Engineer: A proline sits in an aspartate-rich loop of our target, a SET domain-containing protein from Leptospira.

The target sequence is MLLVPTYISDSPIGGFGVFAGRDIRKGELIWKYHPKTVWVITDEEMNSLPQGLREMFRTYSYQTDGKWFYCSDNSKFMNHSDDPNTKEDFTRDDSDPMGQDSATRDIAMGEELTCNYKLFDENWKIKLGSVS

The starting minibinder, our first template, is HPPSSADDFDLSNPADRRRAETDDLLYQLAKAIRQGNSEEAIRIIDRLPNTDDVRQKAIRMLRAAIDRGLDSAVAILESLLRQ

This is the structural model for those sequences.
Amino acid sequence: MLLVPTYISDSPIGGFGVFAGRDIRKGELIWKYHPKTVWVITDEEMNSLPQGLREMFRTYSYQTDGKWFYCSDNSKFMNHSDDPNTKEDFTRDDSDPMGQDSATRDIAMGEELTCNYKLFDENWKIKLGSVS
Amino acid sequence: HPPSSADDFDLSNPADRRRAETDDLLYQLAKAIRQGNSEEAIRIIDRLPNTDDVRQKAIRMLRAAIDRGLDSAVAILESLLRQ
């Protein structure tokens, strides 16, 4: 779940992107797992879905630990960068091991939010470098 | 290179190296817990500094995992509490 205001717009990286709705400070918590906004889907459940719904979930979910994680909020549109302005952060007093992310630097209102897919999404090669 | 909320580490300073190592261990612990890899999680806990603030961070993370239904986190928490 995104913890800061955001908006969706066209992205120079590609497709849609997630953009900061206010200034964000370095180290500020941006995203945290929440069981009501993140749907955890098994491979069995994914394969049992109607084709159109399955295609949507495969496109907008990340896969880790053999499960699919679908974010129901704007965060599903977050684009990849090799030099991202968000990162996983488990150094806090109240960390959730299912996932949480902090800003790697100050982010101005209107900047695109990015993460490194290679660190958490088992399907990152398909998403970043393949049409298959 | 695990993320850190305190990016001003001077790795020539021994205290900053120890803090960076602790942040890395917490990152690896979160991943092991999420994966259900109890053996790896317990190994990481054995390497964590035995200070109150680090222990509480690990305990709270494990309690969050239990709340998420990660049953393997119960045995990991029991191992931590015996140290």

Analyst: That is the target's Pro97, which faces binder helices 2 and 4. Every structure and outcome here is computed rather than measured.

Engineer: Identify the impact of p.Tyr27Arg with p.Ile33Leu on binding strength.

Analyst: Predicted strength is essentially unaffected, so the template stays. On helix 2, Arg27 lies against the target's Glu88 and Phe90 as tyrosine does. The pose shifts, and Leu33 lacks isoleucine's contact with Pro97.

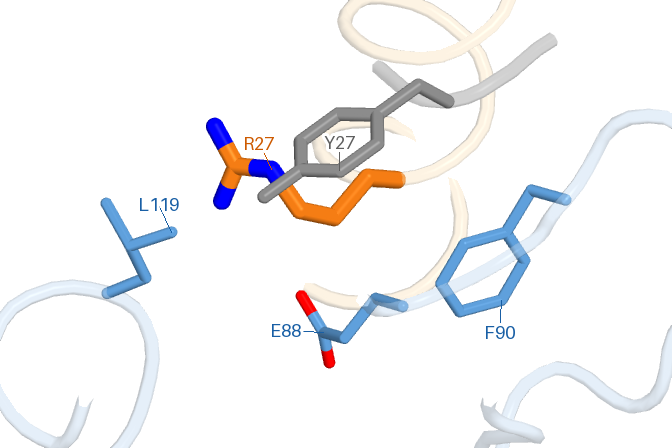
Position 27 in p.Tyr27Arg near Glu88, Phe90 and Leu119, with the old side chain gray, the new orange and target residues blue. Throughout, dashed lines are the polar contacts of just the one model drawn; the text counts only contacts that most of the models share.

Engineer: If we make p.Tyr27Arg with p.Arg60Lys, do we lose affinity?

Analyst: No, predicted affinity is kept, as is the template. Arg27 touches only the target's Phe90. On helix 4, Lys60 gives up arginine's hydrogen bond to the target's Asp93 backbone, so that bond seems dispensable here.

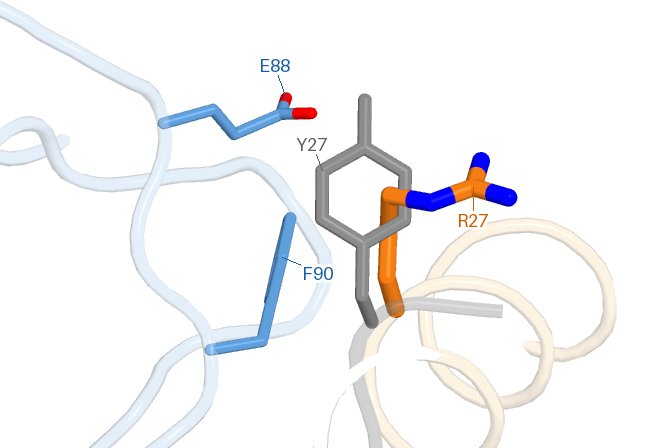
The p.Tyr27Arg replacement beside the target's Glu88 and Phe90.

Engineer: Do p.Ser4Asp and p.Tyr27Ile weaken the interaction?

Analyst: Yes, they weaken the modelled interaction and are dropped. On helix 1, Asp4 loses serine's backbone hydrogen bond to the target's Lys87, while the shorter Ile27 keeps Phe90 but misses Glu88. Either could matter.

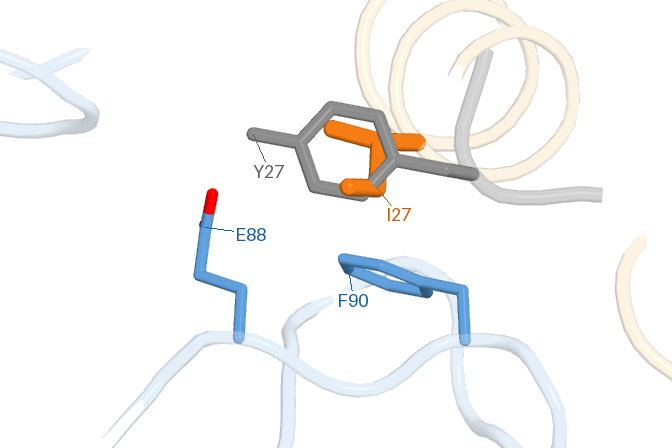
The p.Tyr27Ile replacement beside the target's Glu88 and Phe90.

Engineer: Is p.Lys57Arg with p.Leu70Ile bad news for binding?

Analyst: Yes, predicted binding suffers, so neither is kept. On helix 4, Arg57 still hydrogen-bonds to the target's Thr91 backbone but loses lysine's packing against Arg92 and Asp93, perhaps because its broad tip fits less well. Binder loop position 70 only grazes the target's Met98 either way.

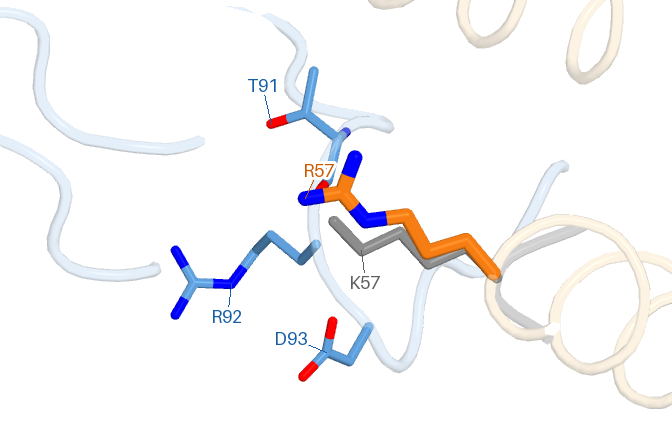
The p.Lys57Arg replacement with the target's Thr91, Arg92 and Asp93.

Engineer: What is the impact of p.Arg34Asp with p.Ala65Leu?

Analyst: Predicted strength drops sharply, with no reliable pose, and the template stays. On helix 2, Arg34 forms salt bridges with the target's Asp65 and Glu88, hydrogen-bonds to the Pro97 backbone and lies against Pro97 and Met98. Aspartate would probably be repelled there. Leucine might also crowd Pro97, which the binder's Ala65 just brushes.

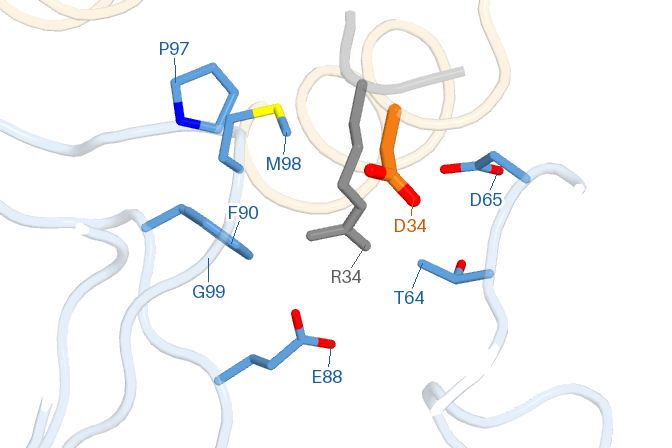
The p.Arg34Asp variant laid onto the template's pose, near the target's Asp65, Glu88, Pro97 and Met98.

Engineer: If we make p.Arg34Glu and p.Leu70Lys, do we lose affinity?

Analyst: Yes, predicted affinity falls steeply, and both are discarded. No dependable pose emerges. Glutamate reaches further than aspartate but still brings negative charge to an acidic patch. Lys70, replacing a leucine at the interface's edge, may contribute too.

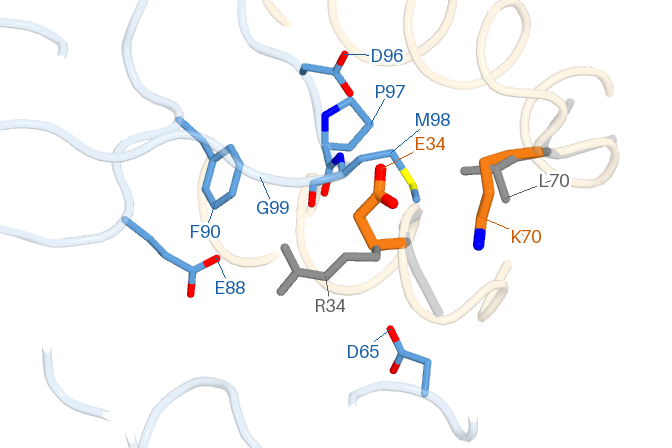
The p.Arg34Glu and p.Leu70Lys variant laid onto the template's pose, near the target's Asp65, Glu88 and Met98.

Engineer: Do p.Ser5Lys and p.Arg68Phe weaken the interaction?

Analyst: Yes, greatly in the prediction, leaving the pose uncertain and the template unchanged. On helix 4, Arg68 pairs with the target's Asp96 and rests against Tyr33, Pro35 and Met98. Phenylalanine cannot form that salt bridge. Lys5 might also repel the target's Lys87, which serine skims.

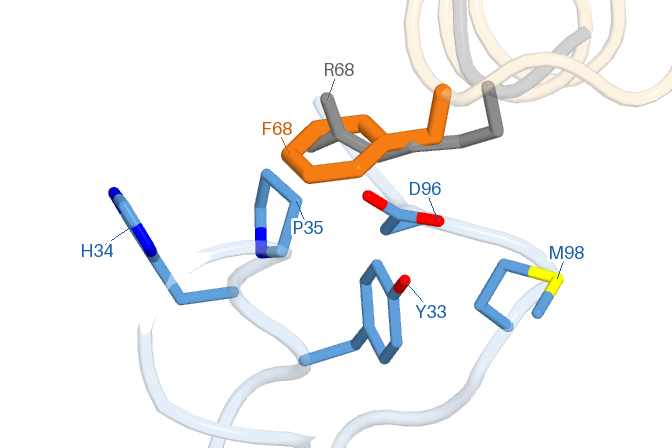
The p.Arg68Phe variant laid onto the template's pose, near the target's Tyr33, Pro35, Asp96 and Met98.

Engineer: Is p.Tyr27Arg with p.Ala64Ile bad news?

Analyst: No, predicted binding rises, and this becomes the template. On helix 4, Ile64 extends alanine's contact with the target's Asp96 to Pro97, whose ring suits a hydrocarbon side chain. Arg27 keeps Phe90 and forms a salt bridge with Glu88 as Arg34 loses its own. The earlier Arg27 designs were neutral, which points toward Ile64 without isolating it.

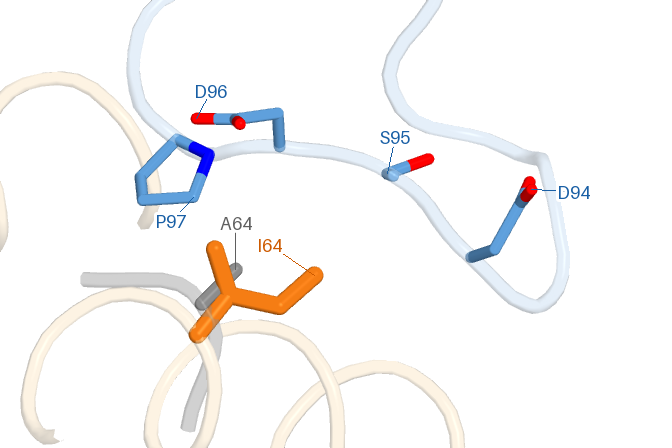
The p.Ala64Ile replacement beside the target's Asp94, Ser95, Asp96 and Pro97.

Engineer: Identify the impact of p.Ile33Leu with p.Gly36Glu.

Analyst: Predicted strength increases, and both join the template. Leu33 touches the target's Pro97 as isoleucine does, and binder loop position 36 makes no steady contact either way, so their own contacts don't explain the gain. Elsewhere, the binder's Arg34, Met61 and Ile64 gain packing against the target's Pro97, Phe90 and Asp94, respectively.

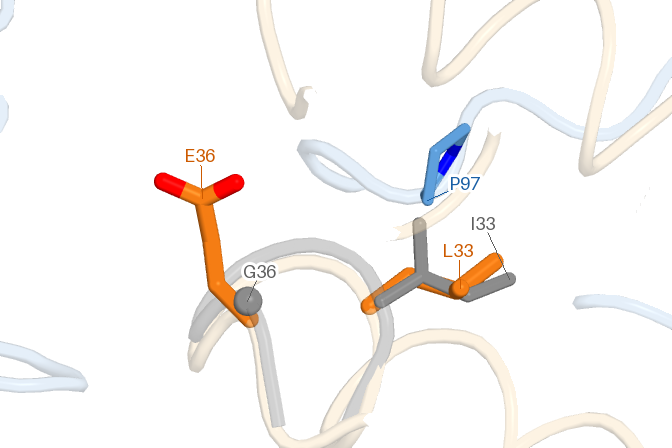
The p.Ile33Leu and p.Gly36Glu replacements, shown with the target's Pro97.

Engineer: If we make p.Ala30Val and p.Arg34Lys, do we lose affinity?

Analyst: Yes, predicted affinity falls a long way, so the template holds. Lys34 keeps the charge but loses the salt bridge to the target's Asp65 and the hydrogen bond to Pro97. Arginine's reach and forked tip probably matter. On helix 2, Val30 retains alanine's contacts with Phe90 and Pro97, though its bulk could nudge the helix away.

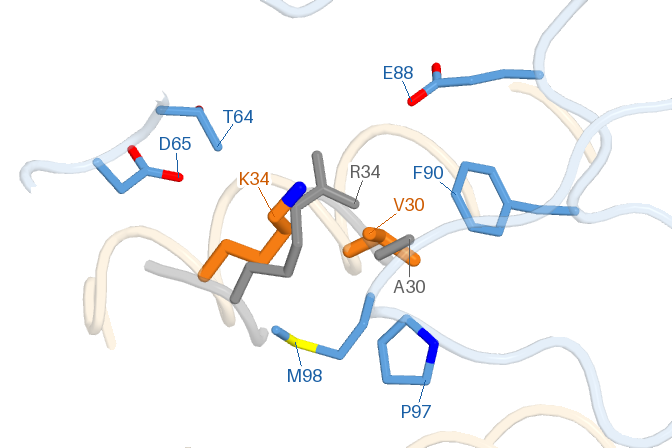
The p.Arg34Lys and p.Ala30Val replacements near the target's Asp65, Phe90, Pro97 and Met98.

Engineer: Do p.Asp8Glu and p.Arg27Tyr weaken the interaction?

Analyst: Yes, the computed interaction weakens, and neither is kept. On helix 1, Glu8 preserves the salt bridge to the target's Lys26. Tyr27 touches Glu88 and Phe90, whereas this template's arginine touches only Phe90. However, the binder's Leu26 and Met61 lose Phe90, which may explain the decline.

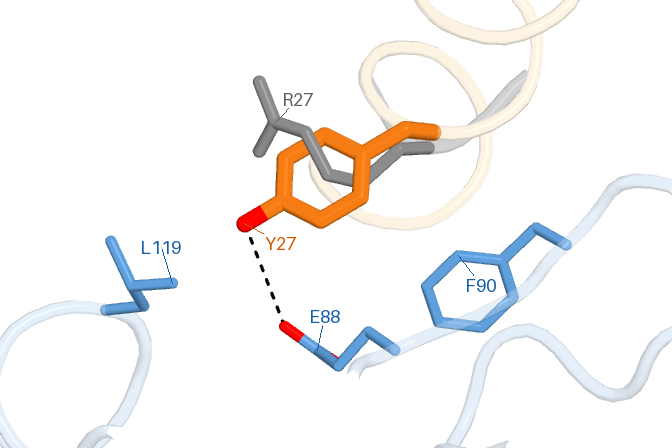
The p.Arg27Tyr replacement with the target's Glu88, Phe90 and Leu119.

Engineer: Is p.Asp52Pro with p.Ile64Ala bad news?

Analyst: Yes, predicted binding suffers badly, so the template stands. Isoleucine packs against the target's Asp94, Asp96 and Pro97, while Ala64 hardly reaches that loop, supporting a need for bulk. Position 52 makes no steady contact either way, though proline could disturb helix 4.

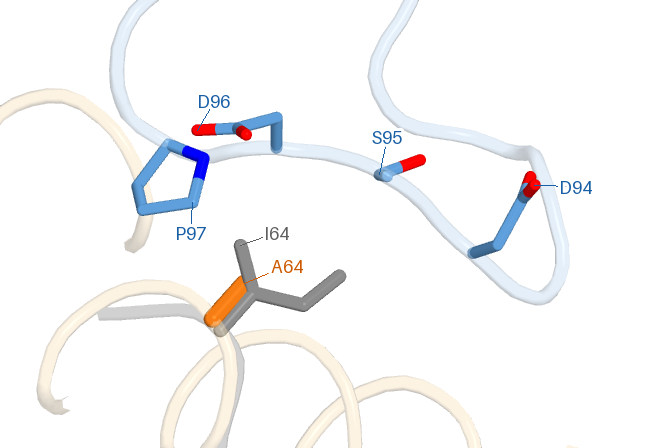
The p.Ile64Ala replacement beside the target's loop from Asp94 to Pro97.

Engineer: What is the impact of p.Arg60Asn with p.Met61Ile?

Analyst: Predicted strength decreases, and both are dropped. Asn60 keeps contact with the target's Asp93 and adds a backbone hydrogen bond, but removes a positive charge. On helix 4, methionine spans the target's Phe90 and Pro97, whereas Ile61 trades Phe90 for Ser95, perhaps for lack of reach.

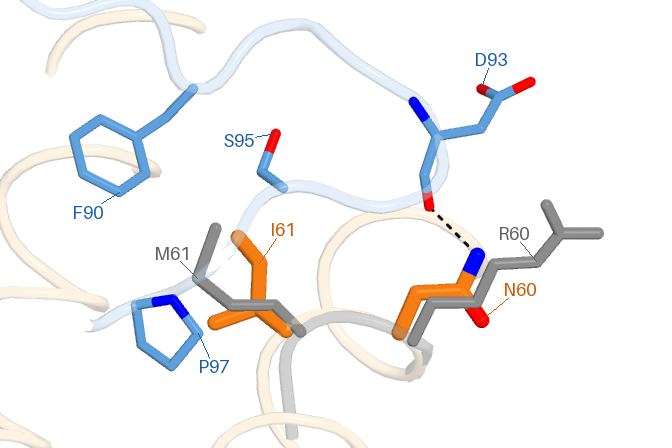
The p.Met61Ile and p.Arg60Asn replacements with the target's Phe90, Asp93, Ser95 and Pro97.

Engineer: If we make p.Asp53Arg and p.Leu70Glu, do we lose affinity?

Analyst: Yes, predicted affinity plunges, with no trustworthy pose, so the template stays. On helix 4, Asp53 sits near the target's like-charged Asp93, so arginine looks helpful, and the contacts don't explain the loss. Glu70, replacing a leucine that grazes Pro97 and Met98, might be repelled by the acidic loop.

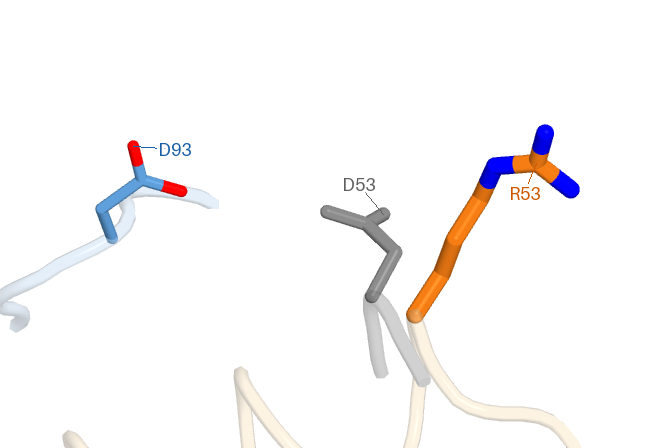
The p.Asp53Arg variant laid onto the template's pose, near the target's Asp93.

Engineer: Do p.Asp23Glu and p.Leu70Ile weaken the interaction?

Analyst: Yes, the modelled interaction is far weaker and its pose unreliable, so neither is kept. On helix 2, Asp23 rests against the target's Thr91, where glutamate may be too long. Ile70 replaces a marginal contact and allowed a pose earlier, but on another template.

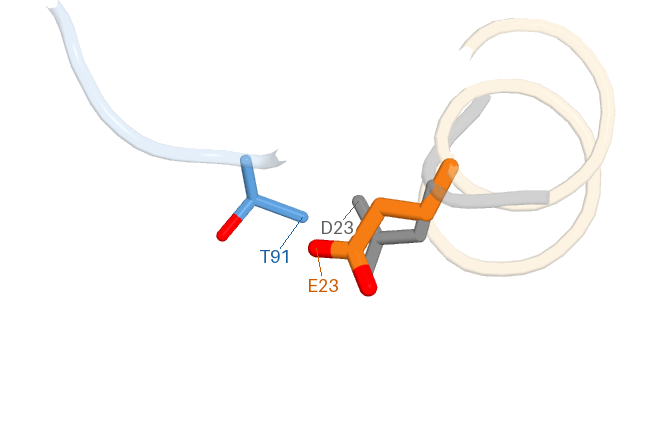
The p.Asp23Glu variant laid onto the template's pose, near the target's Thr91.

Engineer: Is p.Leu26Tyr with p.Leu33Ile bad news?

Analyst: No, it's neutral news for predicted binding, and the template stays. On helix 2, the larger Tyr26 adds the target's Thr91 to leucine's Phe90 contact, and Ile33 still touches Pro97. The binder's Met61 loses Phe90, possibly offsetting any gain.

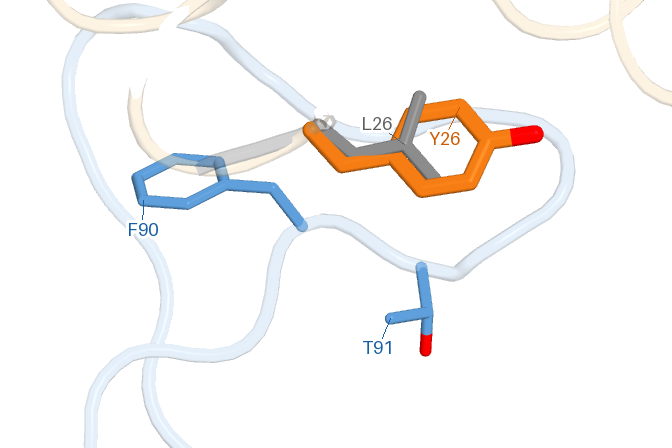
The p.Leu26Tyr replacement with the target's Phe90 and Thr91.

Engineer: Which design comes out best overall?

Analyst: The one carrying p.Tyr27Arg, p.Ile33Leu, p.Gly36Glu and p.Ala64Ile. It is predicted to bind far better than the start, with a confidently modelled interface.

Its sequence is HPPSSADDFDLSNPADRRRAETDDLLRQLAKALRQENSEEAIRIIDRLPNTDDVRQKAIRMLRIAIDRGLDSAVAILESLLRQ

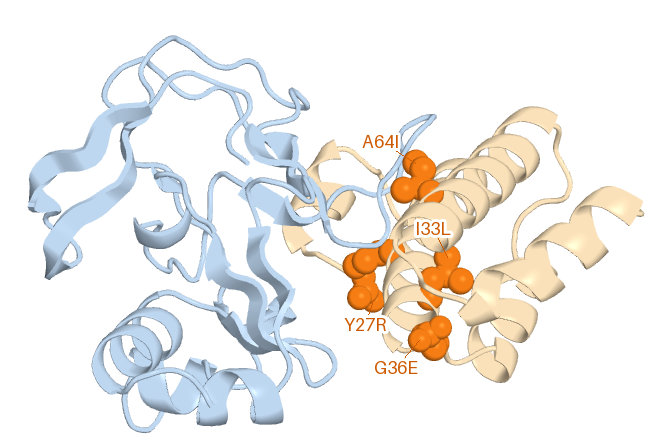
The final complex, with the target pale blue, the binder pale orange and side chains that differ from the start as orange spheres.

Engineer: So what does this target want from a binder?

Analyst: The predictions favor nonpolar cover for its Phe90 and Pro97, from the binder's Leu26, small Ala30, Leu33, flexible Met61 and bulky Ile64, helped by Arg27's long stem. They favor Arg34 at the target's Asp65 and Pro97 backbone, Arg68 at Asp96, and Lys57 and short Asp23 at Thr91. Binder positions 26 and 33 seem to tolerate some variation.

They argue against acids or lysine at binder position 34, phenylalanine at 68 and alanine at 64. Every design replacing Leu70 also fares worse, despite its faint contact. Since all replacements come in pairs, each single-position preference remains an inference.